# Nanobody design against 50S ribosomal protein L7/L12

The target is 50S ribosomal protein L7/L12 from Candidatus Karelsulcia muelleri.

Target sequence: MKIKKIAKELVSLTVLQINELSKILHEKYGIDDISLTTNTQNPQTSAHQKTKEKVQTKFDLILKTPGQSKLAVIKLIRSLTGHGLKDSKELVDKVPSIIKSNLNKAEAELLIKEFYKIGALAELK

Starting nanobody, numbered sequentially along the chain: EVQLVESGGGLVQAGESLRLSCAASGSVDDILLMGWYRQPPGKQREGVAAITNGGYIWYAESVKGRFAISKANAKNTVYLQMNSLRPEDTAVYYCKVYAPAGTYWGQGTQVTVSS

In silico complex, binder last:
Amino acid sequence: MKIKKIAKELVSLTVLQINELSKILHEKYGIDDISLTTNTQNPQTSAHQKTKEKVQTKFDLILKTPGQSKLAVIKLIRSLTGHGLKDSKELVDKVPSIIKSNLNKAEAELLIKEFYKIGALAELK
Amino acid sequence: EVQLVESGGGLVQAGESLRLSCAASGSVDDILLMGWYRQPPGKQREGVAAITNGGYIWYAESVKGRFAISKANAKNTVYLQMNSLRPEDTAVYYCKVYAPAGTYWGQGTQVTVSS
């Protein structure tokens, strides 16, 4: 019953008033349910961006600090990169260092968790 | 050098299940991360699920709750159990492995889900 009253009031609003209402809902209440307003605008604009629609899909895994367990970190780096012990130790000693490139976001986040588990801090760039 | 052998793909009806396998052989010591990717027709390859040697698991939002990744360490094999399949799950599914010798991809296995 109350939803039908709200719907009647919504259809009485101008496009400008609907945009203002959506802004208030987003800003004040954190509601990001504005698909109704897109029904009046912008299917054409999406086609223009087709060749430039790039979500970053490749990330670098950067070791920020090896933490307390450098040997565990060195072992993990060797498993990930195939570097020898010397090269892997150098990456640990010369932080911040790029451990692996060309990772997708999900893979990089899992690896960050592996490093965090042994006391190291890594991040995506 | 690592060789990946994928199996388990095929044609199924919507709502059915498939189980993909990816067996790694060759220089398979210390594989850290194994995962599944898929390339739907006419789309870019996208991640589906991944599992680390330490047991951390990731799923894409579109498959969470329907797909389950697991691994058998003694066989260097990763599995993808795909339940409640939908037509939009139709894709070539690829196994990917991060190993000390490098990053390796399987040849791909076709999964087709008809409505």
């Amino acid at each position: 019953m109350k939803i039908k009253k709200i719907a009647k009031e919504l259809v009485s609003l101008t496009v400008l008033q609907i945009n203002e209402l959506s802004k208030i809902l987003h800003e004040k209440y954190g509601i990001d349910d504005i698909s109704l307003t897109t029904n009046t605008q912008n299917p054409q604009t999406s086609a223009h961006q087709k060749t430039k629609e790039k979500v970053q899909t490749k990330f670098d895994l950067i070791l920020k600090t090896p933490g307390q367990s450098k040997l565990a970190v060195i072992k993990l780096i060797r498993s990930l990169t195939g570097h020898g012990l010397k090269d892997s130790k150098e990456l640990v000693d010369k932080v911040p260092s790029i451990i692996k490139s060309n990772l997708n976001k999900a893979e990089a986040e899992l690896l960050i968790k592996e490093f965090y588990k042994i006391g190291a801090l890594a991040e995506l760039k | 050098e690592v060789q990946l052998v994928e199996s388990g793909g095929g044609l199924v009806q919507a709502g059915e299940s498939l189980r993909l396998s990816c067996a790694a052989s060759g220089s398979v010591d210390d594989i850290l991360l194994m995962g599944w990717y898929r390339q739907p027709p006419g789309k870019q390859r996208e991640g589906v699920a991944a599992i680390t040697n330490g047991g951390y698991i990731w799923y894409a939002e579109s498959v969470k709750g329907r797909f389950a990744i697991s691994k058998a360490n003694a066989k260097n094999t990763v599995y993808l159990q795909m339940n409640s399949l939908r037509p939009e799950d139709t894709a070539v599914y690829y196994c990917k492995v991060y190993a000390p010798a490098g990053t390796y991809w399987g040849q791909g296995t076709q999964v087709t889900v008809s409505s």

All structures and binding outcomes here are computed predictions, not experimental measurements.

## Round 1: I51S and T52N

I51S with T52N is a probable impairment relative to the starting design. Both changes make CDR2 more polar. Neither version settles into a reliable position on the target, so contacts cannot explain the decline, and the pair is dropped.

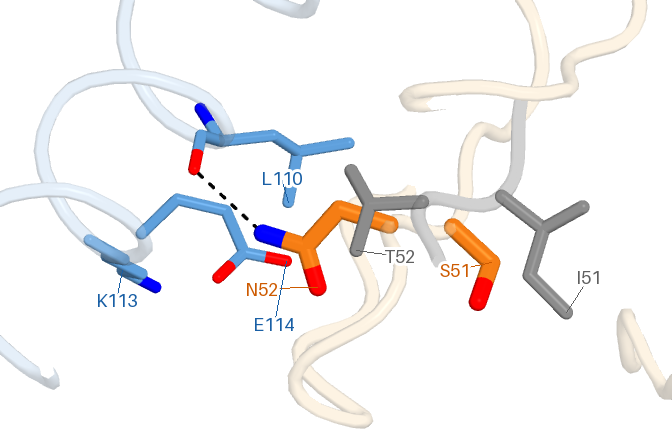
I51S and T52N near target Leu110, Lys113 and Glu114, with old side chains gray, new ones orange and target residues blue. In every panel, a dashed line is a polar contact in that particular model; the text counts only contacts that most of the models share.

## Round 2: G54N and K96Q

Prediction places G54N with K96Q below the starting design. The pair adds an amide to CDR2 and removes a positive charge from CDR3. Docking remains too uncertain to suggest a cause, and neither change is kept.

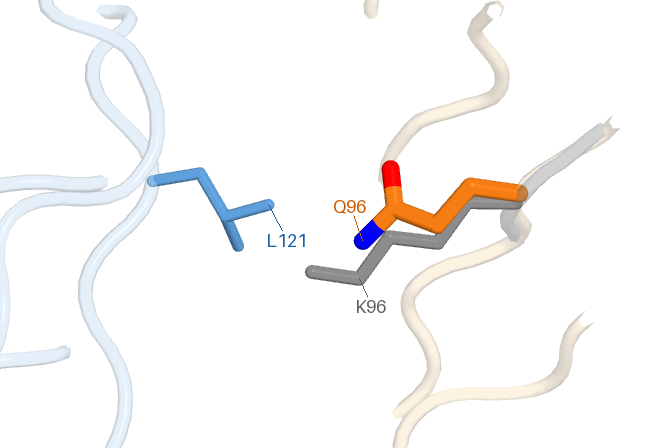
K96Q near target Leu121, with the old binder overlaid on the new pose.

## Round 3: G54Y

According to the prediction, the G54Y variant binds about as well as the starting design. A large aromatic side chain in CDR2 still produces no dependable binding mode, so the glycine stays.

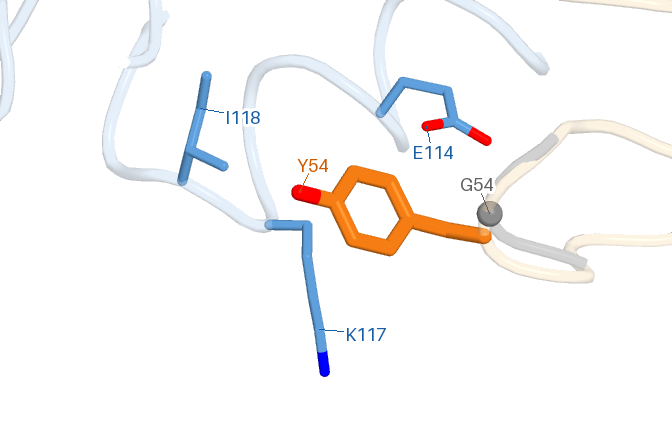
G54Y near target Glu114, Lys117 and Ile118.

## Round 4: A50L

The A50L mutant is expected to bind more tightly than the starting design, and becomes the best design so far. A credible complex now appears, with CDR2 Leu50 resting against Ala106, Glu107 and Leu110 on a target helix. Leucine probably fills a nonpolar space that alanine is too short to reach.

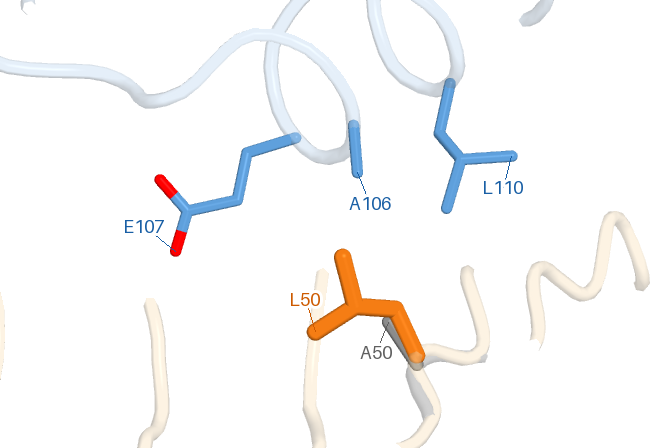
A50L with target Ala106, Glu107 and Leu110, the old binder overlaid on the new pose.

## Round 5: L32K and A99H

L32K with A99H is probably a large impairment, and is discarded. In the best design so far, CDR1 Leu32 nestles against target Leu76, Leu80, Leu111 and Glu114, while CDR3 Ala99 only grazes target Ser79 and Leu80. The variant has no reliable placement. A charge among those leucines is a plausible cause, though the histidine may contribute.

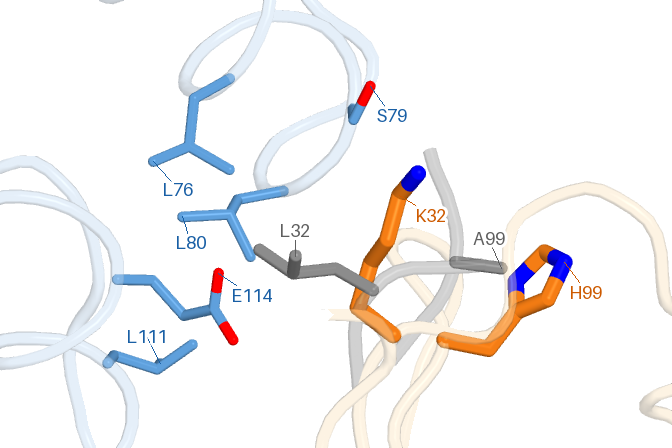
L32K and A99H with target Leu76, Ser79, Leu80, Leu111 and Glu114.

## Round 6: T103D

Prediction puts T103D about level with the best design so far, and it is not adopted. In CDR3, Thr103 only brushes target Lys100, whereas aspartate forms a salt bridge with it. However, binder Tyr98 loses its packing against target Lys100 and Leu103, which may cancel the gain.

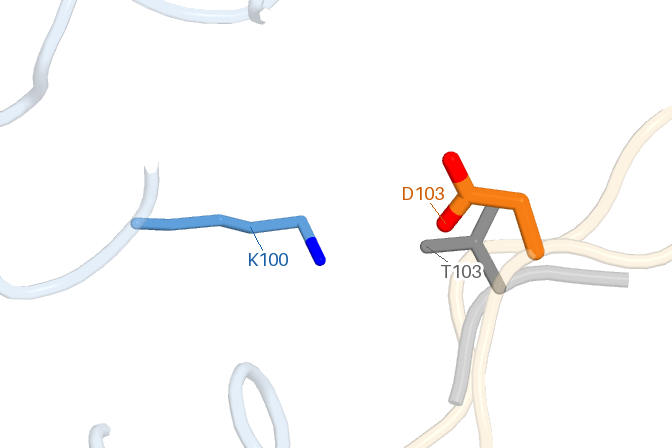
T103D with target Lys100.

## Round 7: G54E and Y56W

The G54E and Y56W variant is predicted to bind far worse than the best design so far, and is dropped. Binder Gly54 makes backbone hydrogen bonds to target Glu114 and Lys117, and Tyr56 lies along those residues and Lys113. With both replaced, the docking becomes uncertain. Repulsion from target Glu114 or crowding by the larger ring could be responsible.

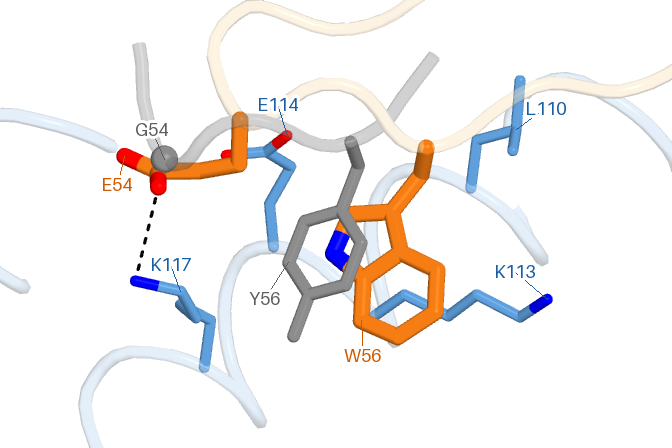
G54E and Y56W with target Leu110, Lys113, Glu114 and Lys117.

## Round 8: L32G and Y98R

The L32G and Y98R mutant is expected to bind much more weakly than the best design so far, and is not kept. Glycine removes the side chain facing the target's leucine cluster. Arginine replaces a CDR3 ring that contacts target Leu80, Lys100, Leu103 and Glu107 and hydrogen bonds to the last. No dependable complex remains, perhaps because nonpolar contact is sacrificed at both sites.

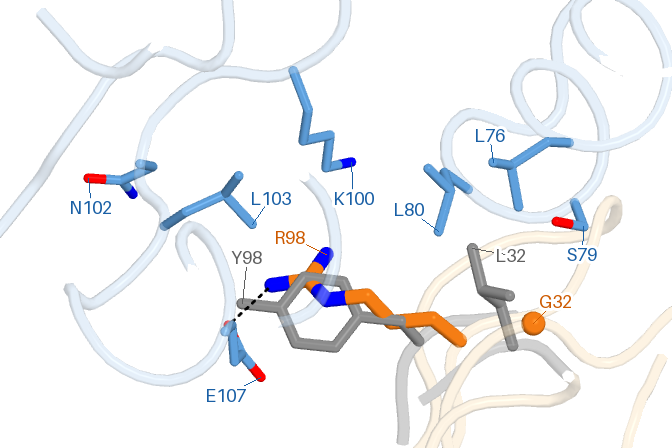
L32G and Y98R with target Leu76, Leu80, Lys100, Leu103 and Glu107.

## Round 9: Y56F, Y98M and A101G

Y56F, Y98M and A101G together are a probable improvement, and all carry forward. Binder Phe56 keeps the tyrosine's contacts with target Lys113, Glu114 and Lys117. Met98 retains target Leu80, Lys100 and Leu103 but gives up Glu107, hydrogen bond included. Binder position 101 has no lasting contact before or after. The nanobody shifts and may sit more comfortably, but these contacts do not explain the gain.

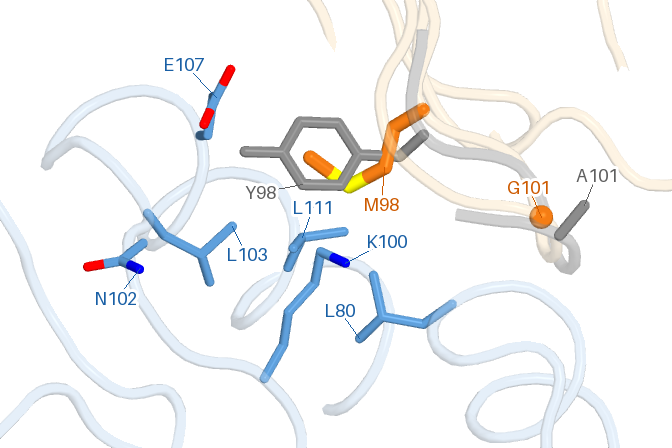
Y98M and A101G with target Leu80, Lys100, Leu103 and Glu107.

## Round 10: L50A and F56Y

Prediction places L50A with F56Y far below the best design so far, so both reversions are rejected. The nanobody moves, and Ala50 merely skims target Leu110, where leucine also reaches Ala106 and Glu107. Binder Tyr56 keeps the same partners as phenylalanine. Together with round 4, this points to position 50 as the likelier cause.

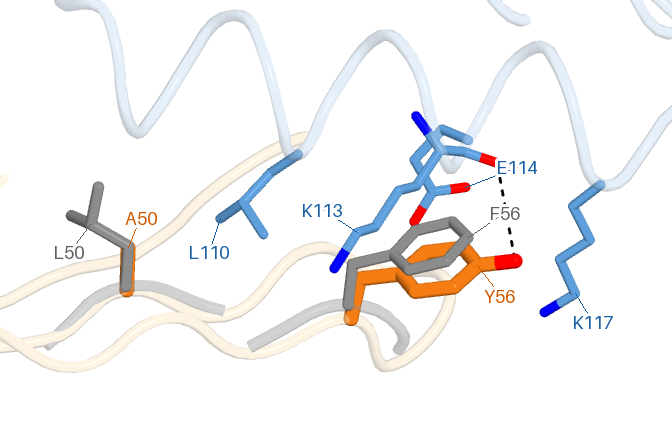
L50A and F56Y with target Leu110, Lys113, Glu114 and Lys117, the old binder overlaid on the new pose.

## Round 11: L32K and P100S

According to the prediction, the L32K and P100S variant binds worse than the best design so far, and it is set aside. In a shifted complex, binder Lys32 contacts target Ser79 and Leu80, abandoning Leu76 and Leu111. In CDR3, proline's packing against target Ser79 gives way to serine's faint contact with Arg78 and Ser79. Lysine again seems poorly suited to the leucine cluster, although it is never tested alone.

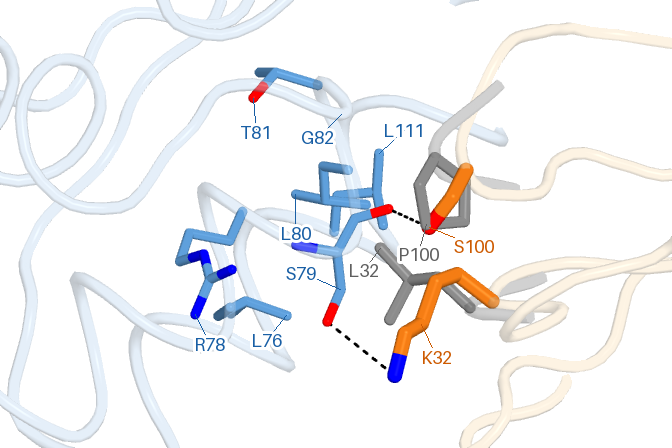
L32K and P100S with target Leu76, Arg78, Ser79, Leu80 and Leu111.

## Round 12: L33T and P100V

The L33T and P100V mutant is expected to bind far less tightly than the best design so far, and is discarded. Binder Leu33 in CDR1 rests against target Glu107, and Pro100 against target Ser79; the variant cannot be placed reliably. Threonine's shorter reach or altered CDR3 geometry might be at fault.

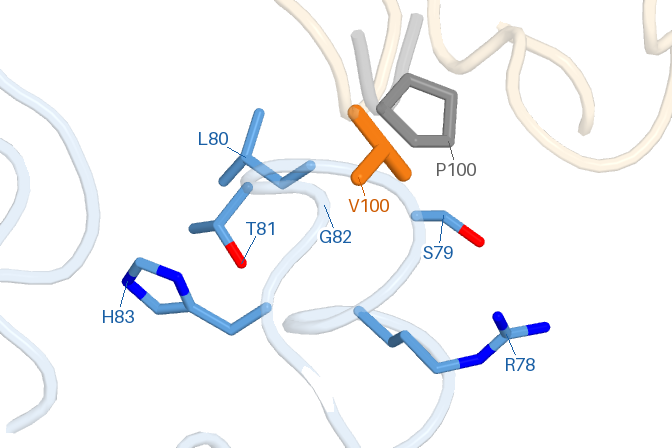
P100V near target Arg78, Ser79 and Leu80, with the variant overlaid on the earlier pose.

## Round 13: T52I

T52I is a probable impairment, so threonine stays. Binder Thr52 sits against target Leu110 and Glu114 and hydrogen bonds to the glutamate. Isoleucine keeps both neighbors and adds target Leu111 as the nanobody shifts, but has no hydroxyl. The hydrogen bond appears to be worth more than the extra nonpolar contact.

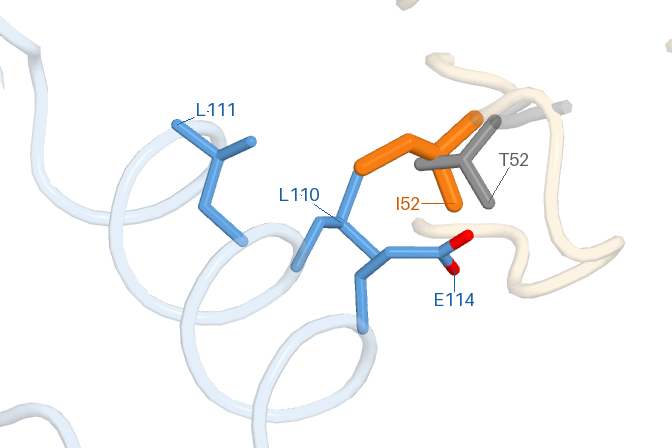
T52I with target Leu110, Leu111 and Glu114.

## Round 14: N53R and G54S

Prediction places N53R with G54S above the best design so far, and both are kept. Binder Ser54 preserves the backbone hydrogen bond to target Glu114 and adds one from its side chain, while the bond to Lys117 gives way to packing. Arg53 lightly touches target Leu76 and Ser79, besides the Glu114 that asparagine grazes. The complex shifts, bringing binder Leu33 against target Leu110. Better engagement of Glu114 may help, but neither change is isolated.

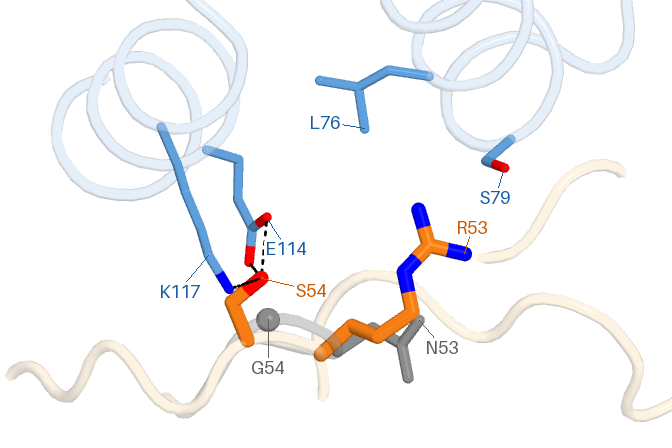
N53R and G54S with target Leu76, Ser79, Glu114 and Lys117.

## Round 15: T52L, I57W and K96R

The T52L, I57W and K96R variant is predicted to bind worse than the best design so far, and is dropped. Binder Leu52 keeps threonine's packing but loses its hydrogen bond to target Glu114. Trp57, like isoleucine, hardly reaches target Leu110, and Arg96 preserves lysine's salt bridge to target Glu107.

Elsewhere, binder Met98 gains target Glu107, but Leu33 loses target Leu110, and Leu32's contact and Ser54's backbone bond with Glu114 disappear. As in round 13, a weaker hold on that glutamate is a plausible explanation.

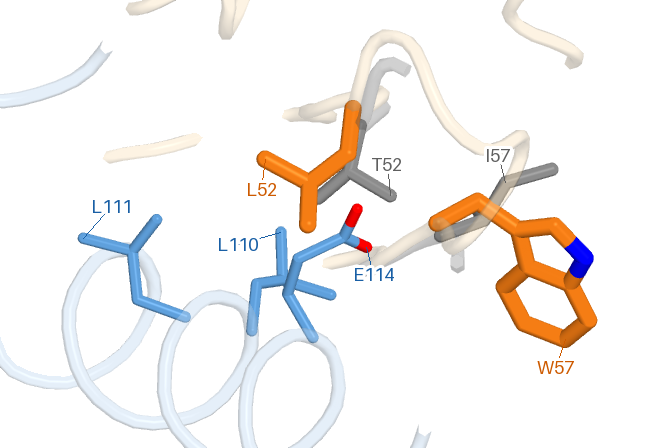
T52L and I57W with target Leu110, Leu111 and Glu114.

## Round 16: R53V, F56Y and P100G

The R53V, F56Y and P100G mutant is expected to bind about as well as the best design so far, and is not adopted. Binder Gly100 and Gly101 form hydrogen bonds between their backbone and that of target Ser79. Val53 retains only a light touch on target Glu114, and Tyr56 keeps the ring's partners. Binder Leu32 loses target Glu114 and Met98 loses target Leu80, so gains and losses may balance.

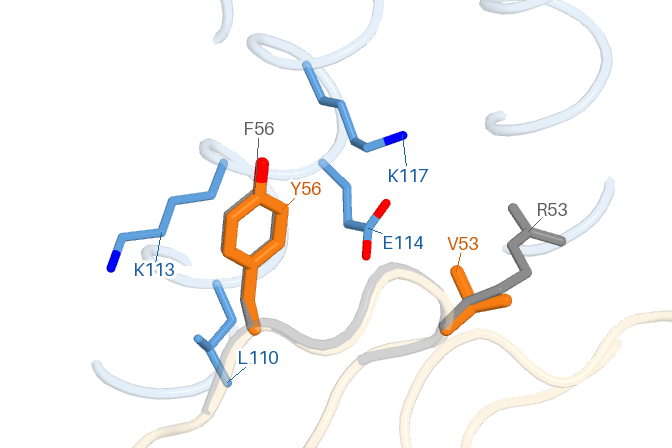
R53V and F56Y with target Leu110, Lys113, Glu114 and Lys117, the old binder overlaid on the new pose.

## Round 17: L32I and P100G

L32I with P100G is a probable improvement, and both carry forward. Binder Ile32 holds target Leu76, Leu80 and Glu114, though not Leu111. Gly100 and Gly101 again pair with the backbone of target Ser79, plausibly because glycine offers flexibility and an amide hydrogen that proline lacks. Binder Arg53 gains a backbone hydrogen bond to target Glu114, while Met98 loses target Leu80. The benefit cannot be assigned to either change alone.

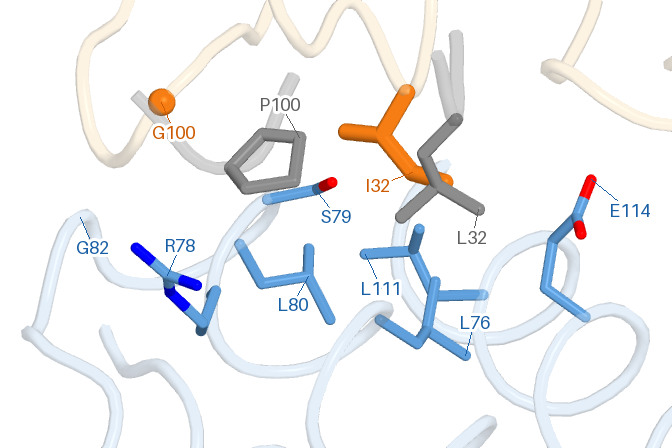
L32I and P100G with target Leu76, Ser79, Leu80, Leu111 and Glu114.

## Round 18: G55D and T103D

Prediction puts G55D with T103D roughly level with the best design so far, and neither is kept. The nanobody shifts, and CDR2 Asp55 lacks even glycine's slight contact with target Glu114. Binder Asp103 forms a salt bridge to target Lys100 where threonine has no stable partner. As in round 6, that bridge brings no net gain, perhaps because water competes for the charges.

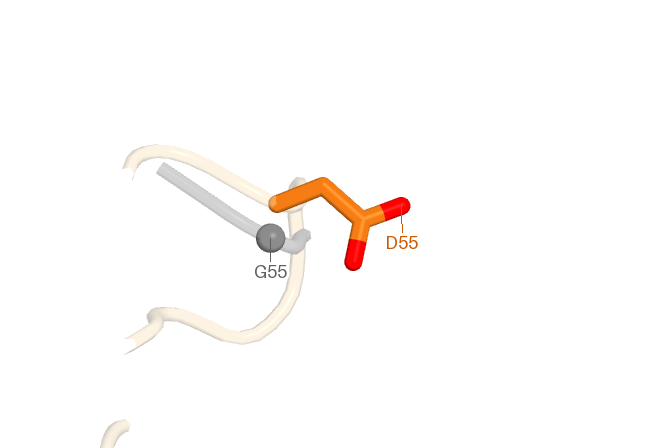
G55D, with no target residue near enough to be drawn.

## Round 19: L33N, L50F and A99L

The L33N, L50F and A99L variant is predicted to bind far worse than the best design so far, and is rejected. Binder Asn33 trades packing for a hydrogen bond to target Glu107. Phe50 keeps target Ala106 and Glu107 but loses Leu110, and Leu99, like alanine, only brushes target Ser79.

Binder Ile32 also leaves target Leu76 and Glu114 for Ser79, and framework Tyr37 loses its hydrogen bond to target Asn104. A poorly fitting ring at position 50 could cause this disruption, but so could the accompanying changes.

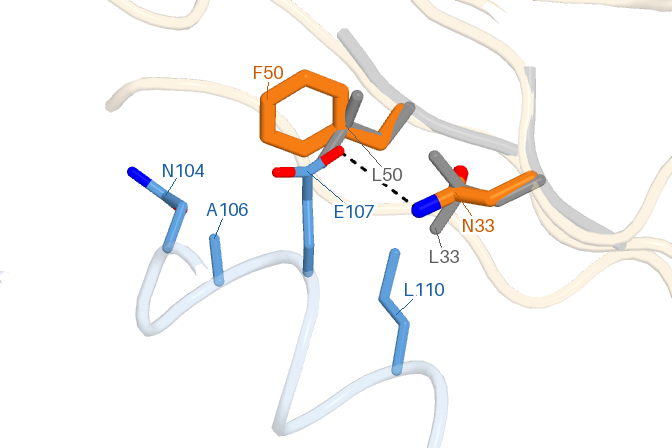
L33N and L50F with target Asn104, Ala106, Glu107 and Leu110.

## The resulting design

The best design overall comes from round 17 and carries L32I, A50L, N53R, G54S, Y56F, Y98M, P100G and A101G. It has a confidently modelled interface and is predicted to bind far better than the starting nanobody.

Final sequence: EVQLVESGGGLVQAGESLRLSCAASGSVDDIILMGWYRQPPGKQREGVALITRSGFIWYAESVKGRFAISKANAKNTVYLQMNSLRPEDTAVYYCKVMAGGGTYWGQGTQVTVSS

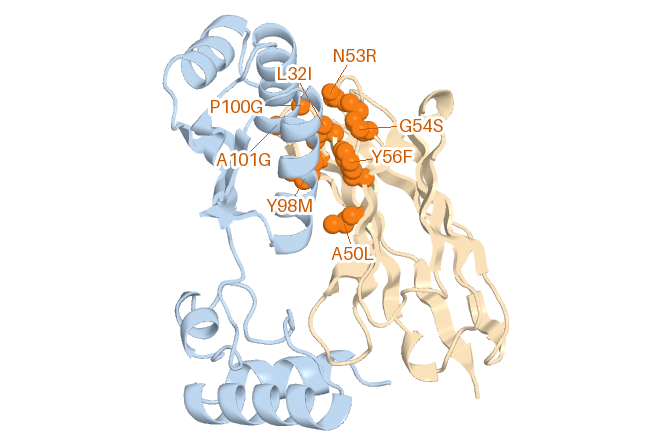
The final complex, with the target pale blue, the binder pale orange and side chains that differ from the start as orange spheres.

## What this target wants from a binder

The predictions favor medium-sized aliphatic side chains against the target's helices. Binder Leu50, the only change to help on its own, covers target Ala106, Glu107 and Leu110, with Trp58 and Leu33 contacting the same stretch. Ile32 meets target Leu76 and Leu80. Binder Phe56 lies along target Lys113, Glu114 and Lys117, and Met98 against target Lys100 and Leu103.

They also favor polar partners for the target's glutamates. Glu114 takes hydrogen bonds from binder Thr52, Ser54 and the backbone at positions 53 and 54. Glu107 pairs with binder Lys96 and Tyr37, which also bonds to target Asn104. Target Ser79 is held by binder Arg53 and the backbone of Gly100 and Gly101.

The clearest predicted liabilities are alanine at binder position 50 and loss of the hydroxyl at 52. Lysine or glycine at 32, polar residues at 33, phenylalanine at 50, glutamate at 54, tryptophan at 56 and arginine at 98 also look best avoided, though each is tested only alongside other changes. An added salt bridge to target Lys100 brings no predicted advantage.